Student: An aspartate on a loop offers a negative charge at one side of this site, beyond a hydrophobic stretch of strands. The target is a PsbP C-terminal domain-containing protein from Hymenobacter.

Target: MIRLLCLFLLLLPLGARAQIEPEGPLQWVRLPQYQLQYHVPADWTPVRQITDSSLVVTYFNPDHTLRFVAGKVQNAAARTTPAEALAQLARQYGVTPPPPVPAAYDGVQFLETAGTGRLDGQPQRYQALAAEHRGHLLLVYITGAPEVFVAHQAEVQRILHSMRTYRGRGR

Starting nanobody: EVQLVESGGGLVQPGGSLRLSCAASGGTLFTFPTGWFRQAPGKEREFVAAIIQLFGITAYADSVKGRFTISADNSKNTAYLQMNSLKPEDTAVYYCAKTNYRNNIDWGQGTLVTVSS

The two are predicted to dock like this:
Amino acid sequence: MIRLLCLFLLLLPLGARAQIEPEGPLQWVRLPQYQLQYHVPADWTPVRQITDSSLVVTYFNPDHTLRFVAGKVQNAAARTTPAEALAQLARQYGVTPPPPVPAAYDGVQFLETAGTGRLDGQPQRYQALAAEHRGHLLLVYITGAPEVFVAHQAEVQRILHSMRTYRGRGR
Amino acid sequence: EVQLVESGGGLVQPGGSLRLSCAASGGTLFTFPTGWFRQAPGKEREFVAAIIQLFGITAYADSVKGRFTISADNSKNTAYLQMNSLKPEDTAVYYCAKTNYRNNIDWGQGTLVTVSS
């Protein structure tokens, strides 16, 4: 089973790994094309969705009940906005897209939504952020069973709201 | 429960084309990596192609790049594999696969593609 996930996705993106493991239970996950980084618990493990690690990262908590996903939306739609990306995500859960709420993290302007619906016939809750930053459309979300999500709500908030810019070379 | 049903396999001559379909029920393809694997007689199952519709991302095995195209139609909850310039070494059972919300794989039953004169 795990080997088939490796066949779907390249597991070890160089750009997505934390450069320095923080003291205690957290690690930095960097998105170099955005010059953004997130604090993710150190015991969450990455699963790559495709071979190009700079585009999308996925991390699971140890029992695979919560999933952190962050990446660049590459849809060909010429006018996909942060609000539209959040609405597309909500519709996949069968949720009427709620009005997004503005949120700023380290000077970057996001739109934020949350919802509870179904994926694969199973109840699933999500909380998501989207922004246009450095000419790219970013989508970031955490999702899982509603009871797990509620039990870990403080952790979910810390991860999603941990975003920081960093200075790097290039754009 | 998620079910994946493949169709479109068959016998085709070298250089020909086939289009495989994978229709999903009881689950969604859009947000999850979805793709195709194949298993030739006496070989291990190998990756062919994958798509993540939400991010607009595709990936291909080197052996099929430029010949195969993966796509999906979200309104039909269906993924497709267009196979052009088929070769005898493409002969295999083709399986549709989808990761699920727990990071496990849901598999289809498979569809046979035979490429021979």

Tutor: That is target Asp120, numbering each chain sequentially rather than by an antibody scheme. All structures and binding effects here are predicted, not measured. Each mutant is compared with the parent, the best design so far.

Student: Binder Tyr101 in CDR3 rests against target Gln122. Does Tyr101 to Asp undermine the parent?

Tutor: Yes, predicted binding is far worse. No reliable pose emerges, but losing the ring and adding negative charge near target Asp120 could both hurt.

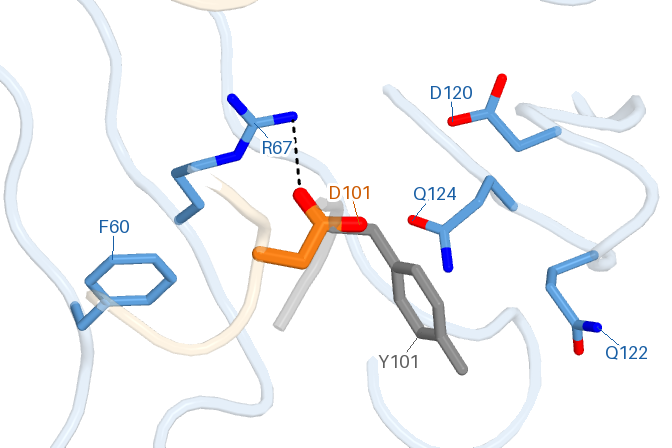
Tyr101 to Asp (old side chain gray, new orange), with target residues including Arg67, Asp120 and Gln122 in blue. Throughout, dashed lines are the polar contacts of just the one model drawn; the description keeps to bonds found in a majority of the models.

Student: Binder Asn103 in CDR3 touches target Val47 and Phe60. Is Asn103 to Leu a help, a hindrance or neither?

Tutor: A predicted hindrance. Leucine keeps both contacts and others appear elsewhere, so the contacts don't explain it.

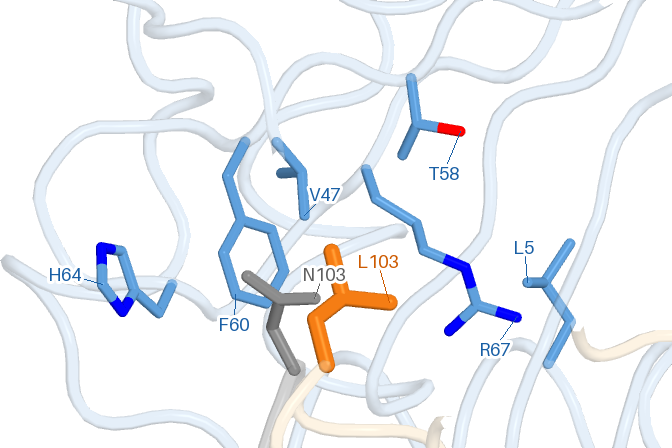
Asn103 to Leu, near target Val47 and Phe60.

Student: Binder Ile52 in CDR2 meets target Ile50, while binder Asn104 has no stable partner. Do Ile52 to Leu and Asn104 to Val reduce binding?

Tutor: Yes, sharply, in the model. Leu52 only grazes the target, and CDR3 loses its contacts with target Val47, Phe60 and Gln122 while making others. Either substitution could be responsible.

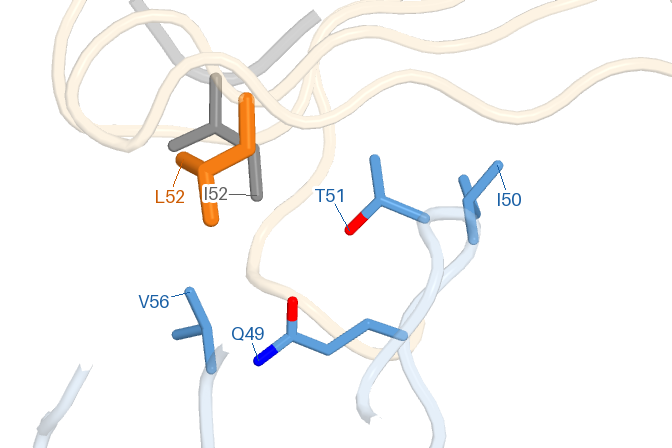
Ile52 to Leu, near target Gln49, Ile50, Thr51 and Val56.

Student: Binder Phe55 in CDR2 nestles among target Val56, Val69, Gly71, Val73 and Leu139, with a backbone hydrogen bond to Gln74. Does Phe55 to Leu undermine that?

Tutor: Yes, computed binding is much poorer, with no dependable pose. Leucine may be too small for this hydrophobic pocket.

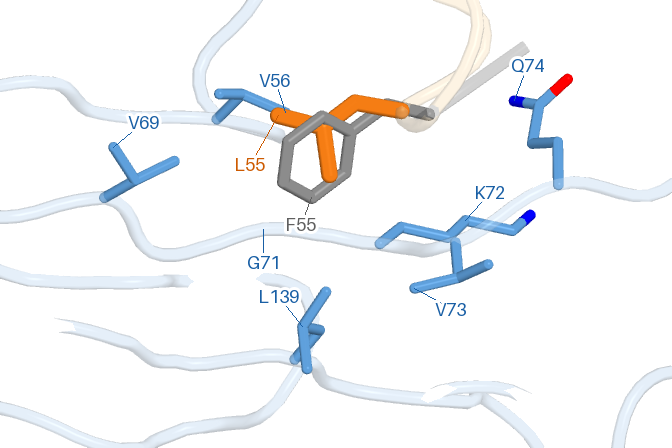
Phe55 to Leu, among target Val56, Val69, Val73 and Leu139.

Student: Binder Phe30 in CDR1 lies against target Gln92. What is your verdict on Phe30 to Ser?

Tutor: Predicted binding is about the same, so the parent stays. Ser30 hydrogen-bonds to target Gln92 through its backbone, binder Thr28 loses its bond there, and binder Thr31 and Leu54 gain packing. The ring seems dispensable.

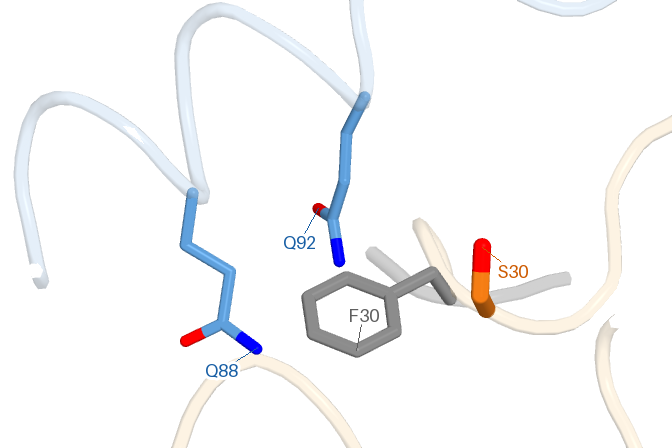
Phe30 to Ser, beside target Gln88 and Gln92.

Student: Binder Asn100 in CDR3 just brushes target Arg67 and Asp120. Does Asn100 to Lys reduce binding?

Tutor: Yes, the predicted drop is large. Lysine finds no lasting partner. Repulsion from target Arg67 is possible, but the contacts leave the cause unclear.

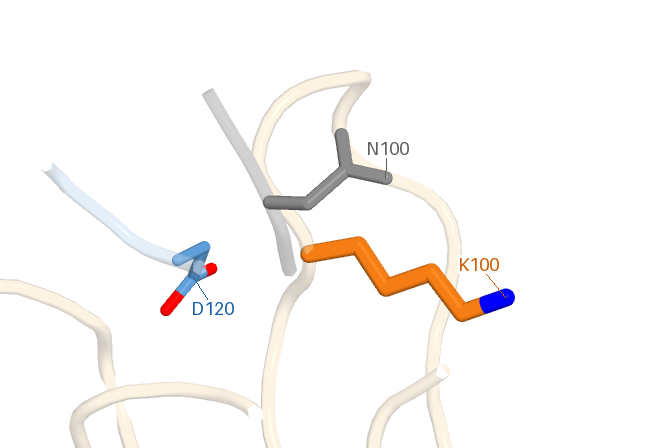
Asn100 to Lys, with target Asp120.

Student: Back in the pocket by target Val69 and Leu139, does binder Phe55 to Ile undermine the parent?

Tutor: Yes, severely, by prediction, and the binder cannot be placed with confidence. Like leucine, isoleucine is hydrophobic but probably cannot replace a broad, flat ring.

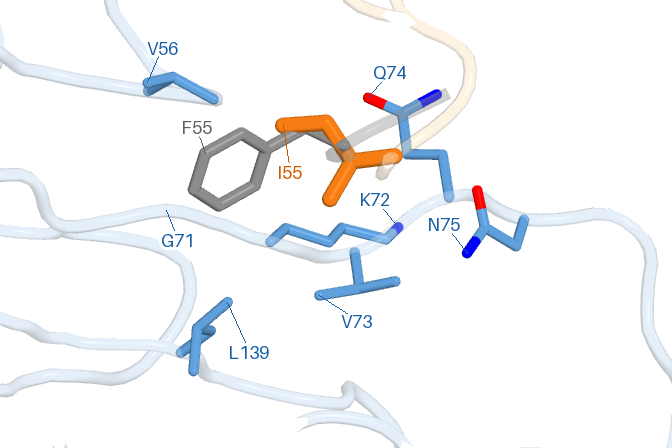
Phe55 to Ile, laid onto the parent's pose, with target Val56, Val73 and Leu139.

Student: Binder Phe32 in CDR1 contacts target Arg67, Leu119 and Asp120. Does Phe32 to Ile, with Phe55 to Met at the pocket, help or hinder?

Tutor: The pair is a major predicted hindrance and leaves the pose uncertain. Losing the pocket's ring again is a plausible cause, though the two effects cannot be separated.

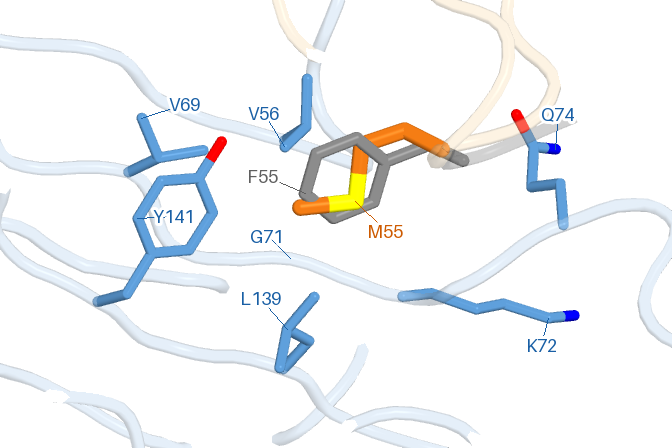
Phe55 to Met, among target Val56, Val69, Leu139 and Tyr141.

Student: In CDR3, binder Ala97 makes no regular contact, and Asn100 skims target Arg67 and Asp120. Do Ala97 to Leu and Asn100 to Asp reduce binding?

Tutor: Yes, modelled binding falls. Leu97 reaches target Ile50, while Asp100 grazes target Asp120. Their like charges might outweigh the added packing, but neither substitution is tested alone.

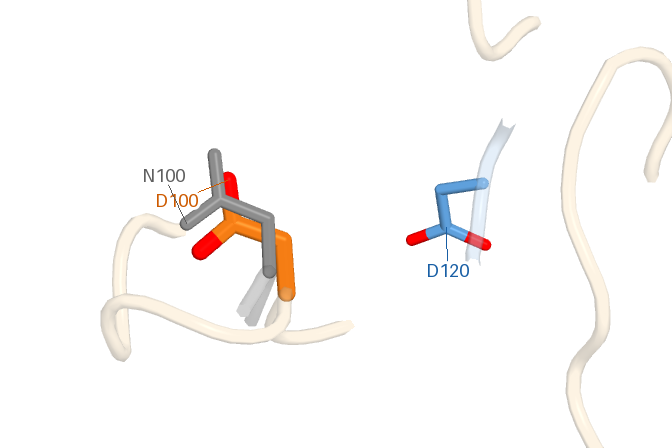
Asn100 to Asp, with target Asp120.

Student: Binder Gly56 in CDR2 scarcely reaches target Gln74, and binder Lys98 in CDR3 forms a salt bridge with target Asp120. Do Gly56 to Gln and Lys98 to His undermine the parent?

Tutor: Yes, predicted binding is far weaker. Gln56 meets target Val73 and Asn75, but His98 loses the bridge, and binder Val2 and Thr31 lose contacts too. Histidine is mostly neutral, so I suspect the missing charge, without clearing glutamine.

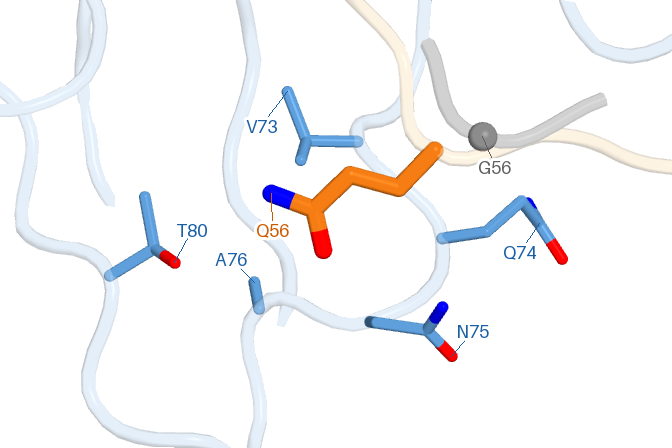
Gly56 to Gln, near target Val73, Gln74 and Asn75.

Student: Returning to the ring against target Gln122, is binder Tyr101 to Ile a help, a hindrance or neither?

Tutor: A predicted help, and this becomes the parent. Ile101 touches target Asp120 and Gln122, and its backbone hydrogen-bonds to target Arg67. Binder Phe47 and Ala59 gain packing, although Thr28 loses its bond to target Gln92. A compact, uncharged side chain may let the loop settle closer.

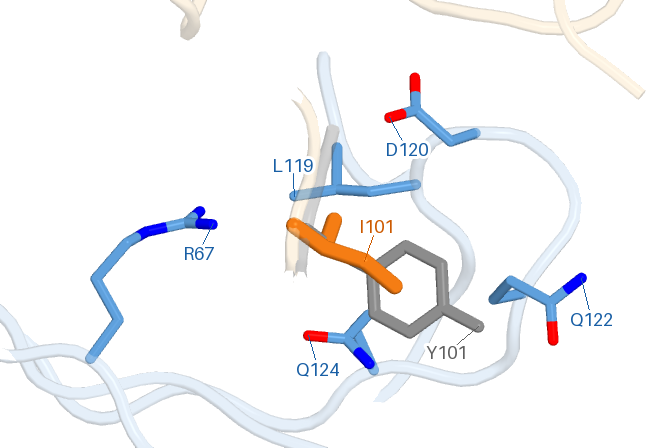
Tyr101 to Ile, near target Arg67, Asp120 and Gln122.

Student: Binder Thr31 in CDR1 leans on target Gln92, and binder Gly56 still hardly meets target Gln74. Do Thr31 to Ile and Gly56 to Arg reduce binding?

Tutor: No, they increase predicted binding, and both carry forward. Ile31 contacts target Gln92 and Leu119. Arg56 lies along target Val73 and Gln74 and hydrogen-bonds to Thr80, while binder Thr28 regains its lost bond. Added hydrophobic surface and arginine's reach could each contribute.

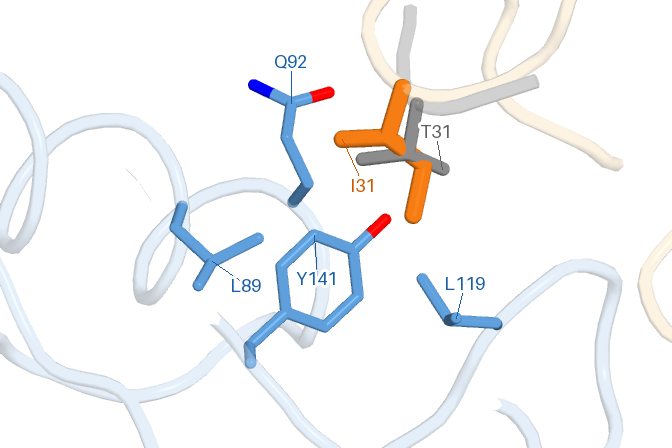
Thr31 to Ile, near target Leu89, Gln92 and Leu119.

Student: Binder Phe32 still sits against target Arg67, Leu119 and Asp120. Does Phe32 to Asp undermine what the parent does well?

Tutor: No, it builds on it in the predictions, giving a new parent. Asp32 forms a salt bridge with target Arg67, which apparently outweighs having target Asp120 nearby. Binder Ile31 also gains contact with target Leu89 and Tyr93.

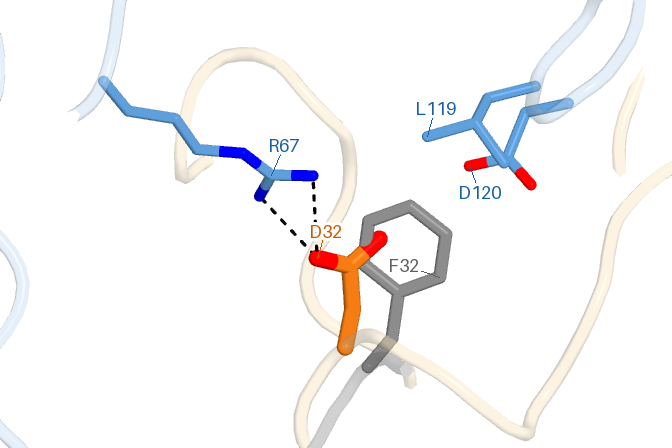
Phe32 to Asp, beside target Arg67, Leu119 and Asp120.

Student: Binder Gly26 in CDR1 brushes target Asp120 and Gly121, and binder Leu54 in CDR2 rests on target Leu139 and Tyr141. What is your verdict on Gly26 to Phe with Leu54 to Phe?

Tutor: A large computed hindrance. Phe26 meets target Asp120, and Phe54 trades target Tyr141 for Val73 and Gln88. Binder Phe30 and Ile31 lose contacts with the target helix, so either new ring might be wedging CDR1 away.

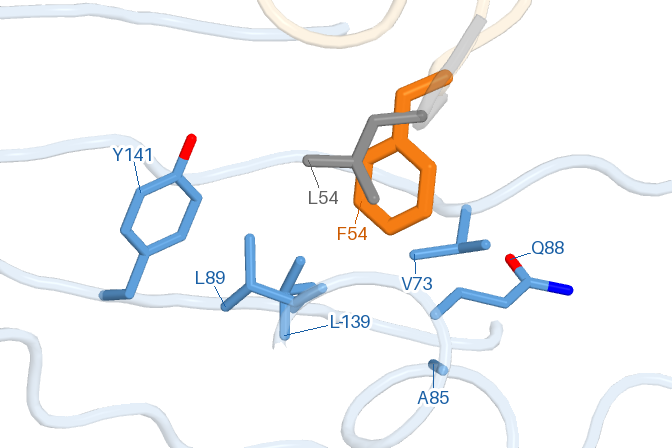
Leu54 to Phe, among target Val73, Gln88, Leu139 and Tyr141.

Student: Binder Ile52 has no consistent contact in this parent. Does Ile52 to Tyr reduce binding?

Tutor: No, predicted binding holds, and the parent stays. Tyr52 picks up target Val56 while binder Ile57 loses it, suggesting that contacts are mostly redistributed.

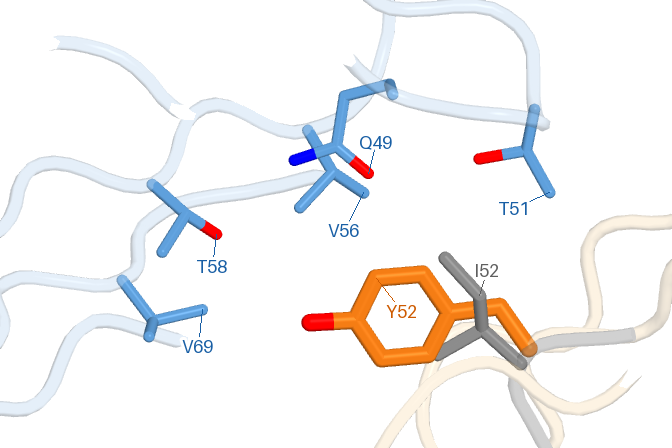
Ile52 to Tyr, near target Thr51, Val56 and Val69.

Student: Which design is best overall?

Tutor: The one carrying Tyr101 to Ile, Thr31 to Ile, Gly56 to Arg and Phe32 to Asp. It is predicted to bind far better than the start, with a confidently modelled interface.

Final nanobody: EVQLVESGGGLVQPGGSLRLSCAASGGTLFIDPTGWFRQAPGKEREFVAAIIQLFRITAYADSVKGRFTISADNSKNTAYLQMNSLKPEDTAVYYCAKTNIRNNIDWGQGTLVTVSS

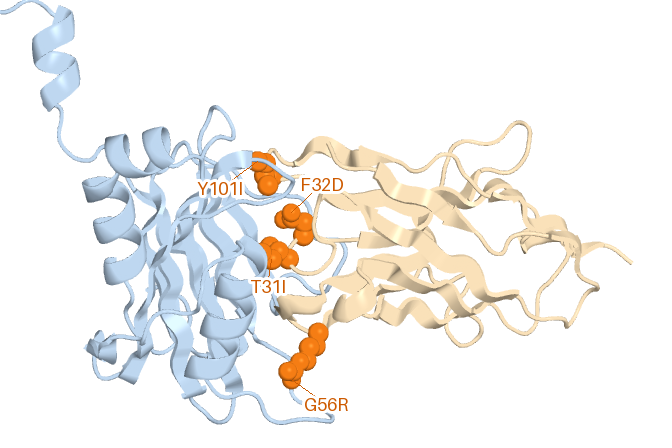
The final complex, target pale blue and binder pale orange, with side chains that differ from the start as orange spheres.

Student: What does this target want from a binder?

Tutor: The predictions favor phenylalanine at binder position 55, in the pocket by target Val69 and Leu139, with Leu54 beside it. They favor complementary charges, with binder Lys98 facing target Asp120 and binder Asp32 facing target Arg67. Position 101 suits a compact hydrophobe, and 103 prefers asparagine to leucine. As a pair, binder Ile31 against the helix and Arg56 reaching target Thr80 also help.

They disfavor aliphatic replacements at binder position 55, aspartate at 101 and lysine at 100. Paired substitutions also caution against giving up Lys98 or adding rings at 26 and 54. Extra contacts count for little when established ones are lost.